# Replacements in an antibody Fv against a bacterial toxin

Target, a bacterial toxin: MKPINWNSDKNVALKIERGVSFEEVLVAISQGALLDVVIHPNEEKYQNQRIFIVRIRGYAYLVPFVETDGEIFLKTVIPSRNATKRYISKGKNNE

Starting Fv, with VH and VL each numbered sequentially: VH: QVQLVQSGAEVKKPGASVKVSCKAFGYSFLYYIIHWVRQAPGQGLEWVGWILPRFGFTNYAQKFQGRVTMTRDTSISTAYMELSRLRSDDTAVYYCARRHQGGPGLAIWGQGTMVTVSS VL: DIQMTQSPSSVSASVGDRVTIACRASESVYSALNWYQQRPGKAPQLLIYAADNLESGVPSRFSGSGSGTDFTLTINSLQPEDFATYYCQQSYGVSFTFGGGTKLEIK

Computed backbone of the complex, before any changes:
Amino acid sequence: MKPINWNSDKNVALKIERGVSFEEVLVAISQGALLDVVIHPNEEKYQNQRIFIVRIRGYAYLVPFVETDGEIFLKTVIPSRNATKRYISKGKNNE
Amino acid sequence: QVQLVQSGAEVKKPGASVKVSCKAFGYSFLYYIIHWVRQAPGQGLEWVGWILPRFGFTNYAQKFQGRVTMTRDTSISTAYMELSRLRSDDTAVYYCARRHQGGPGLAIWGQGTMVTVSS
Amino acid sequence: DIQMTQSPSSVSASVGDRVTIACRASESVYSALNWYQQRPGKAPQLLIYAADNLESGVPSRFSGSGSGTDFTLTINSLQPEDFATYYCQQSYGVSFTFGGGTKLEIK
Repeated sequence: MKPINWNSDKNVALKIERGVSFEEVLVAISQGALLDVVIHPNEEKYQNQRIFIVRIRGYAYLVPFVETDGEIFLKTVIPSRNATKRYISKGKNNE
Repeated sequence: QVQLVQSGAEVKKPGASVKVSCKAFGYSFLYYIIHWVRQAPGQGLEWVGWILPRFGFTNYAQKFQGRVTMTRDTSISTAYMELSRLRSDDTAVYYCARRHQGGPGLAIWGQGTMVTVSS
Repeated sequence: DIQMTQSPSSVSASVGDRVTIACRASESVYSALNWYQQRPGKAPQLLIYAADNLESGVPSRFSGSGSGTDFTLTINSLQPEDFATYYCQQSYGVSFTFGGGTKLEIK
């Protein structure tokens, strides 16, 4: 199985700015909290880029990744209201 | 058309293993999670686990940990479920299923594979 | 694992009736609950996903409601083809669990 890697400076920024990390993504996947894998909606700009959709602490996150022969490289971790509505919870008022 | 086609019925003795196949048609096999669900005669549906074909990530129901192995052959778009140390209460129809594009439900189902375990 | 309890286990009804089937989760699954119909000798078919979304091609007489732990499938104006077994299934937890099923029989 290919190793999963990421930019360490980006990971630090994610922890500070979004309270989430690539390590949490790996934990979510290993625990079966992988909700879906989708094609990037902007196929023209991000050809061959796909997105893991993962559940972390009751919320859905988009994790764009690129894949080479040697690795799976995670680009970022984005909270997603739309994915949360589709896979977890319809828009309850502020929950 | 999108479909999942499973291998034929199997008859096994207690203690043996069975390997059921699920071949995918009409869609990109690699990035759709395949679930396995079984149904004993006259009983309800029971989730066994899932596999993501591209990376081989798996998630098994606790009841089957240590006895079930899910694999795939990406070159022929086929997922497999192997159940070992079979007992009579493993007699069931085994289904593979895939989610639809619009949400979490399992919209595409194979026809089922009857596995009979008898002495 | 999150346990799913369906009630009733069977119900007898006539064509044209309104039927309600309940599903309760042992802990909150939010809206991550799906409903399936299974006719004898056939694979299950998805009816409702994420509590209240009707799957494409499913008649509008089917509807789902609920969130958290309590969910309902309603069939308005029952048709002959609706006599089948119905299952709920949660897709929130790490294990995907089904309810025990509700058999809908002709009266």

All structures and changes in binding described here are computed predictions, not measurements.

## VH F57W

VH F57W is expected to help, and the mutant becomes the reference. In CDR-H2, VH Phe57 rests against toxin Met1, Ile29 and Phe52. Tryptophan keeps these partners and also reaches toxin Ile4, Leu34 and Ile72. The larger indole probably covers this hydrophobic patch more completely.

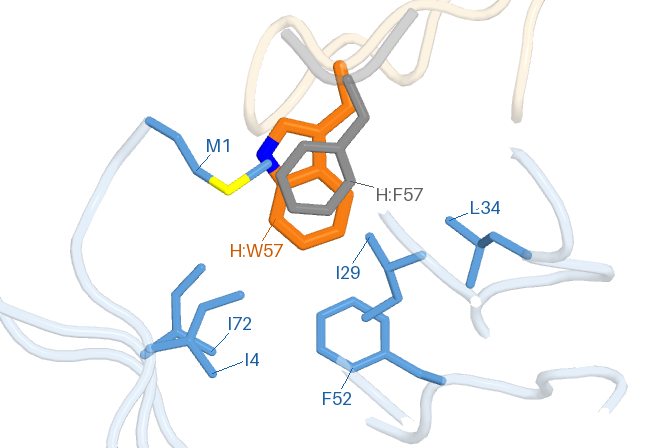
VH F57W, with the old side chain gray, the new one orange, and toxin Met1, Ile4, Ile29, Leu34, Phe52 and Ile72 blue. Here and below, any dashes link polar atoms that lie close in one sampled model; the text follows the consensus of the predictions, so the two can differ.

## VH F55L and VL Y30P

Together, VH F55L and VL Y30P are predicted to be damaging. VH Phe55 lies against toxin Phe52, Phe65, Glu67 and Ile72, of which leucine retains only Phe52 and Ile72. VL Pro30 meets toxin Ile88 and Ser89, as tyrosine does. The lost packing is a plausible cause, although proline may also distort CDR-L1.

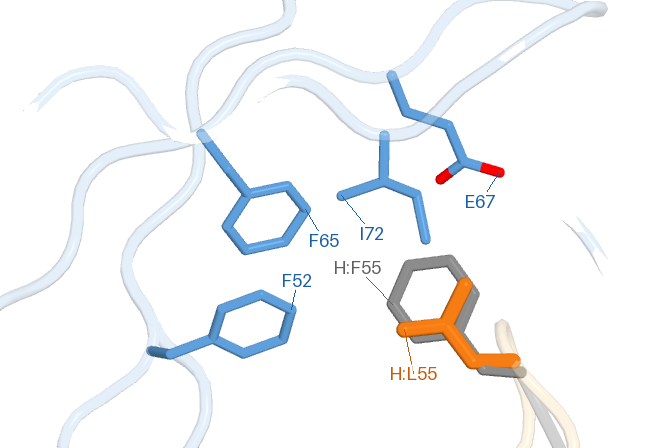
VH F55L beside toxin Phe52, Phe65, Glu67 and Ile72.

## VL G93N

VL G93N is predicted to be tolerated without advantage, so the reference keeps glycine. Either residue only grazes toxin Arg55, and the added amide apparently finds no useful partner.

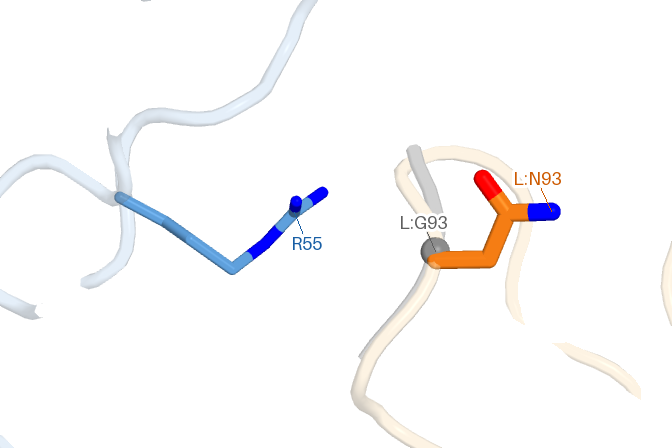
VL G93N near toxin Arg55.

## VH Y31A and VH F55Y

Combining VH Y31A with VH F55Y is expected to hurt greatly. In the reference, VH Tyr31 contacts toxin Val37 and Arg50 and hydrogen-bonds to Glu67. Alanine lacks both ring and hydroxyl, while VH Tyr55 brings a hydroxyl to a largely nonpolar site. Either could be costly, but the mutant has no reliable modelled complex to inspect.

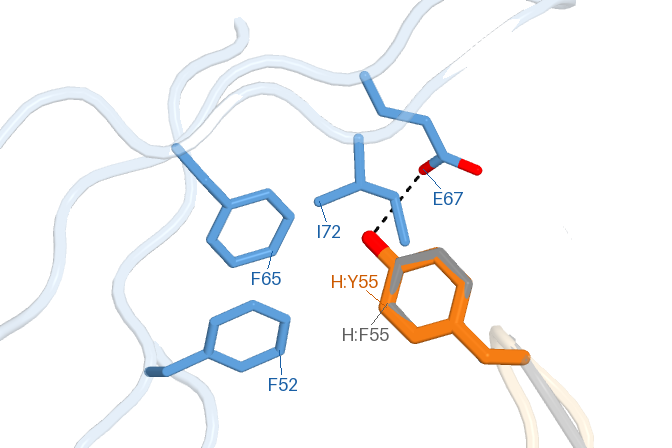
VH F55Y with toxin Phe52, Phe65, Glu67 and Ile72.

## VH F55H and VH G103Y

The pair VH F55H and VH G103Y is predicted to be damaging. Histidine keeps toxin Phe52 and Ile72 and hydrogen-bonds to Glu67, but loses Phe65. VH Tyr103 preserves the backbone hydrogen bond to toxin Tyr87 and adds contact with Arg86, while neighbouring CDR-H3 contacts rearrange. A polar imidazole among hydrophobic residues may outweigh the gains, though the replacements are not separated here.

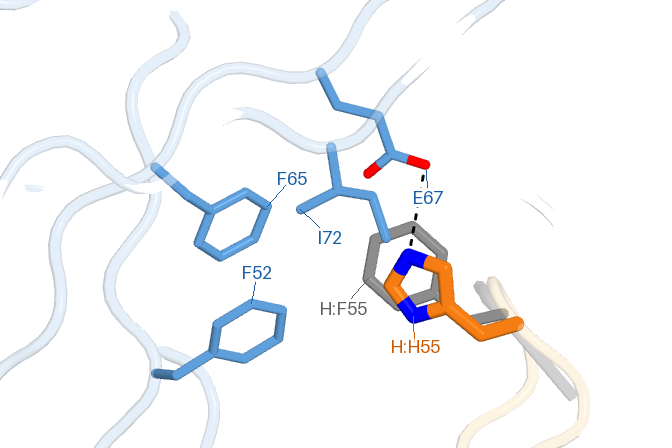
VH F55H among toxin Phe52, Phe65, Glu67 and Ile72.

## VH P104G and VL G93E

VH P104G with VL G93E is expected to hurt severely. The mutant cannot be placed on the toxin with confidence, so explanations are tentative. Glycine removes the proline ring that sits against toxin Tyr87 and may loosen CDR-H3. Glutamate adds bulk and charge where VL Gly93 only skirts toxin Arg55.

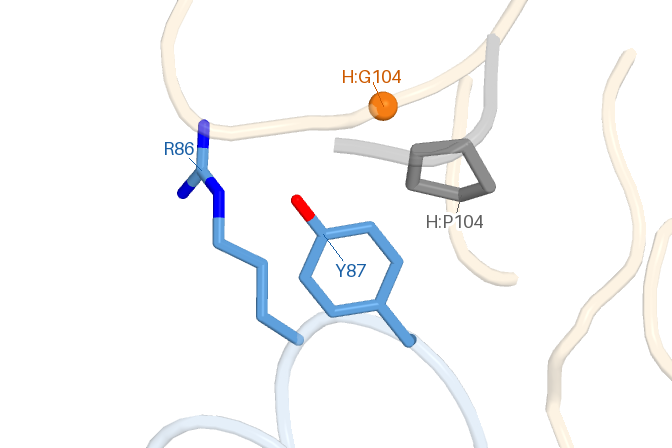
VH P104G, overlaid on the reference pose, with toxin Arg86 and Tyr87.

## VH R99N and VH G103A

VH R99N and VH G103A are jointly predicted to be advantageous, and both join VH Trp57 in the reference. VH Arg99 forms a salt bridge with toxin Asp36 and a hydrogen bond to the Val37 backbone; asparagine exchanges these for a hydrogen bond to Asp36. VH Ala103 keeps the backbone bond to toxin Tyr87.

The contacts alone do not explain the gain. A short amide may be cheaper to immobilize and desolvate than arginine, or alanine may steady the loop, but neither can be credited separately.

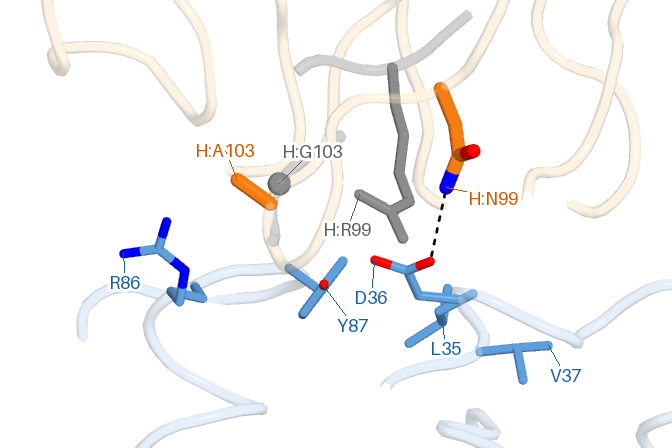
VH R99N and VH G103A with toxin Leu35, Asp36, Val37, Arg86 and Tyr87.

## VH F55T

VH F55T is predicted to be highly damaging. No dependable binding geometry emerges, but small, polar threonine presumably cannot replace the ring's packing against toxin Phe52, Phe65, Glu67 and Ile72. Made alone, this replacement shows that the position matters in its own right.

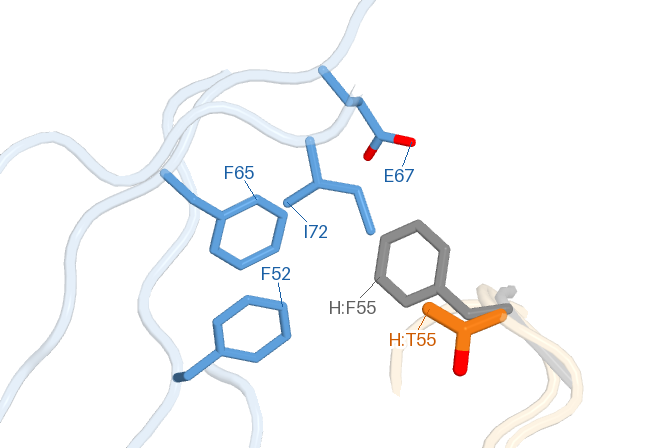
VH F55T, overlaid on the reference pose, with toxin Phe52, Phe65, Glu67 and Ile72.

## VH L52F

VH L52F is expected to hurt. Phenylalanine keeps leucine's contact with toxin Val37 and adds Leu34, yet VH Tyr31 loses toxin Val37 and VH Trp57 loses toxin Ile72. The ring seems to gain its contact by displacing its neighbours.

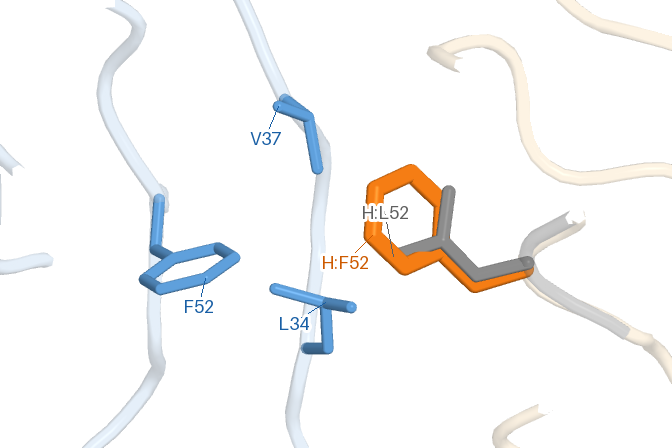
VH L52F beside toxin Leu34, Val37 and Phe52.

## VH I33F

VH I33F is expected to make little difference and is not retained. The ring extends contact from toxin Leu34 to Leu35 and Asp36, and VL Asp52 and VL Asn53 engage toxin Lys90. Meanwhile, VH Trp50 leaves toxin Leu34 and VH Asn59 leaves toxin Gly32. Gains and losses appear to cancel.

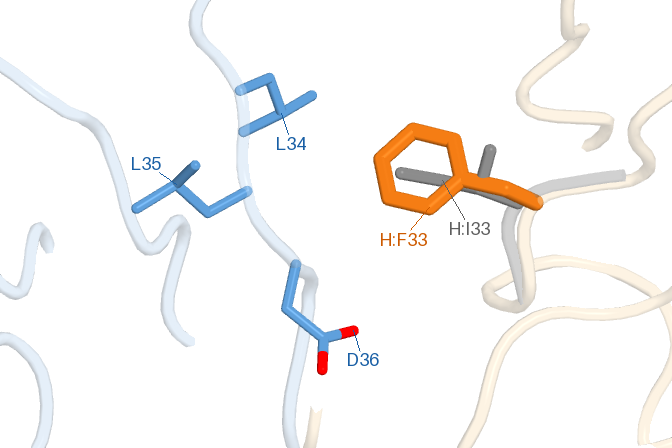
VH I33F alongside toxin Leu34, Leu35 and Asp36.

## VH L52I

VH L52I is predicted to be very damaging. The side chain shifts from toxin Val37 to Leu34, which in turn loses contact with VH Ile33 and VH Trp57. Isoleucine matches leucine in size but branches nearer the backbone. As with phenylalanine, a different shape seems to disturb the surrounding hydrophobic cluster.

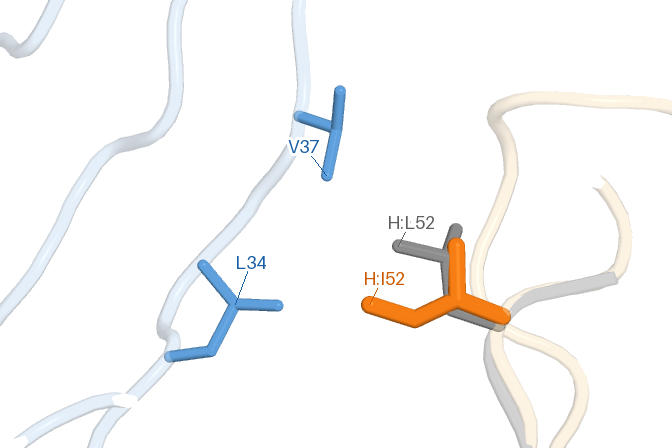
VH L52I with toxin Leu34 and Val37.

## VL A32I

VL A32I is expected to hurt badly. VL Ala32 and toxin Ile88 share a hydrogen bond between their backbones, which requires close approach. A bulky, branched side chain may prevent this, although the mutant's modelled placement is too uncertain to tell.

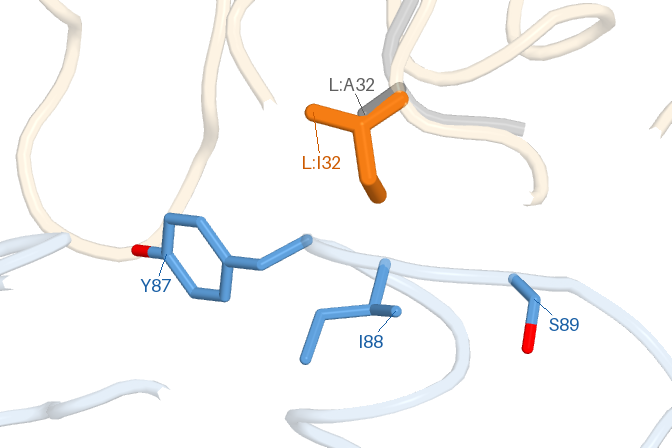
VL A32I near toxin Tyr87, Ile88 and Ser89.

## VH W57I and VL V94Y

In combination, VH W57I and VL V94Y are predicted to be damaging. Isoleucine retains only toxin Met1 and Ile29 from the patch under the indole. VL Tyr94 trades toxin Gly32 for Gln31 and Ala33, with a hydrogen bond to Gln31. Uncovering the patch would fit the result for VH F57W, but the tyrosine's share is unknown.

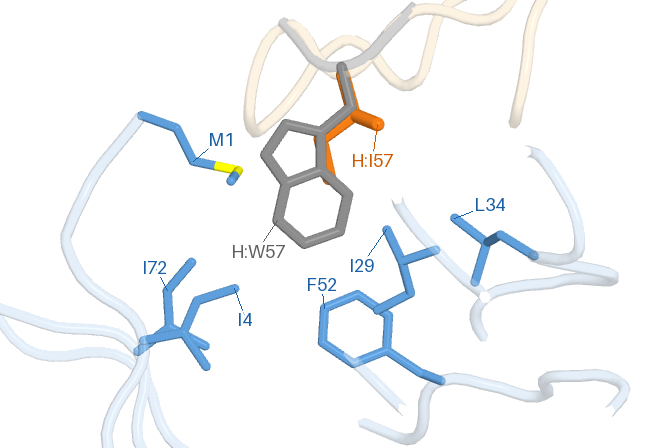
VH W57I with toxin Met1, Ile4, Ile29, Leu34, Phe52 and Ile72.

## VH Y31L

VH Y31L is expected to hurt a great deal. Leucine keeps toxin Arg50 and reaches Ile39, but gives up Val37 and the hydrogen bond to Glu67. Relief of the like-charge approach between VH Arg54 and toxin Lys2 does not compensate. Tyrosine probably suits this site because it supplies both a packing surface and a hydrogen-bond donor.

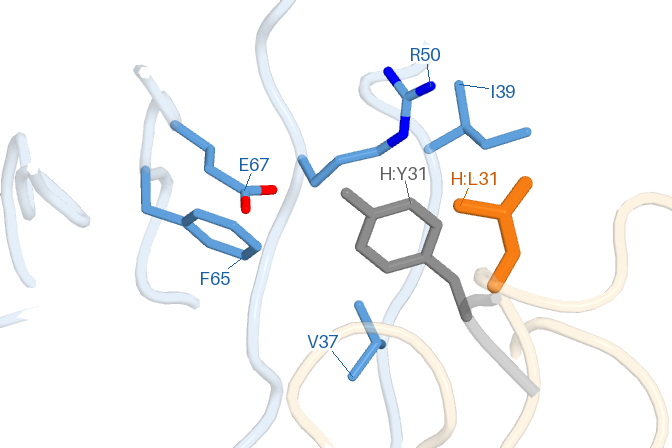
VH Y31L among toxin Val37, Ile39, Arg50, Phe65 and Glu67.

## VH H100R and VH A103Y

VH H100R with VH A103Y is predicted to be roughly neutral, leaving the reference unchanged. Arginine, like histidine, scarcely reaches toxin Asp36. Tyrosine adds toxin Arg86 while keeping the backbone bond to Tyr87, and VH Gln101 engages toxin Val37 and Val38. Loss of the hydrogen bond from VL Ser31 to the toxin Lys90 backbone may offset these additions.

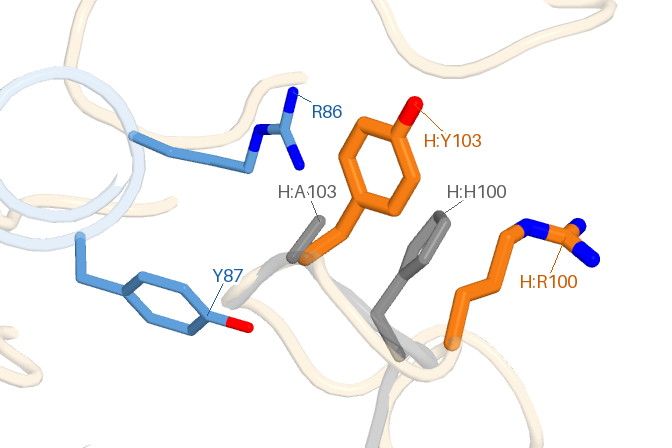
VH A103Y and VH H100R with toxin Arg86 and Tyr87.

## VH Q101S and VL Y92L

Pairing VH Q101S with VL Y92L is predicted to be severely damaging. In the reference, VL Tyr92 lies against toxin Arg55 and Ile88 and makes a backbone hydrogen bond to Arg55, whereas VH Gln101 only brushes toxin Asp36 to Ile39. This casts suspicion on the lost ring, but the replacements come together and yield no trustworthy complex.

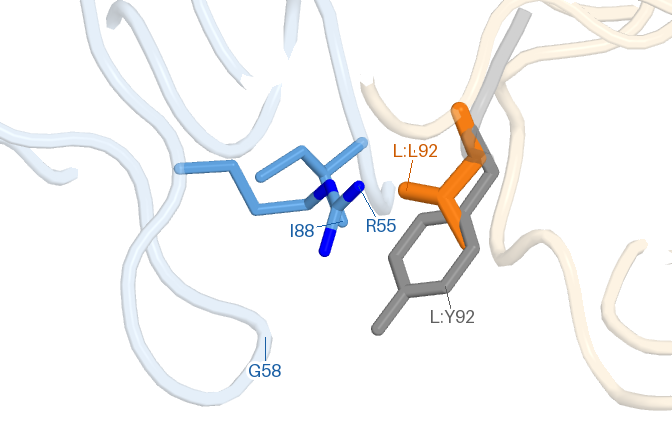
VL Y92L, overlaid on the reference pose, with toxin Arg55, Gly58 and Ile88.

## The final reference

The best design of the series carries VH F57W, VH R99N and VH G103A. It is predicted to bind far better than the starting Fv, through a confidently modelled interface.

Final Fv: VH: QVQLVQSGAEVKKPGASVKVSCKAFGYSFLYYIIHWVRQAPGQGLEWVGWILPRFGWTNYAQKFQGRVTMTRDTSISTAYMELSRLRSDDTAVYYCARNHQGAPGLAIWGQGTMVTVSS VL: DIQMTQSPSSVSASVGDRVTIACRASESVYSALNWYQQRPGKAPQLLIYAADNLESGVPSRFSGSGSGTDFTLTINSLQPEDFATYYCQQSYGVSFTFGGGTKLEIK

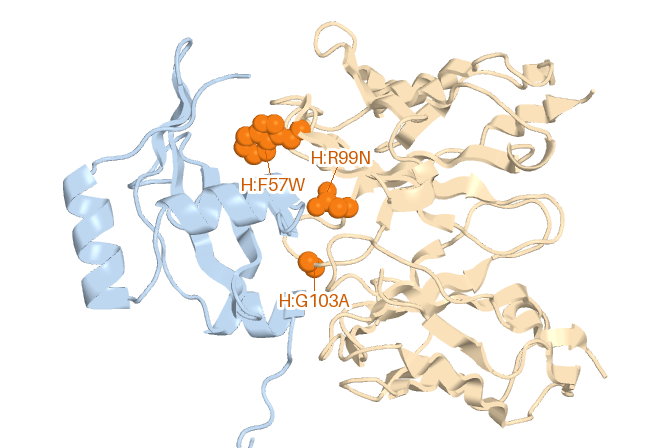
The final complex, with the toxin pale blue, the Fv pale orange, and side chains that differ from the start as orange spheres.

## What the toxin asks of a binder

The predictions favor aromatic cover of the hydrophobic surface around toxin Phe52 and Ile72, supplied by VH Trp57 and VH Phe55. Alongside, they favor VH Leu52 against toxin Val37 and VH Tyr31 bonded to toxin Glu67. In CDR-H3, they prefer VH Asn99 and VH Ala103 as a pair, so toxin Asp36 need not be met by a salt bridge. Around toxin Tyr87 and Ile88, they favor the small VL Ala32 and, on the weaker evidence of paired replacements, VH Pro104 and VL Tyr92.

They disfavor smaller or more polar residues on the hydrophobic patch, altered shape at VH position 52, and bulk where the backbones meet. Added contacts offer little predicted benefit when neighbouring residues lose theirs.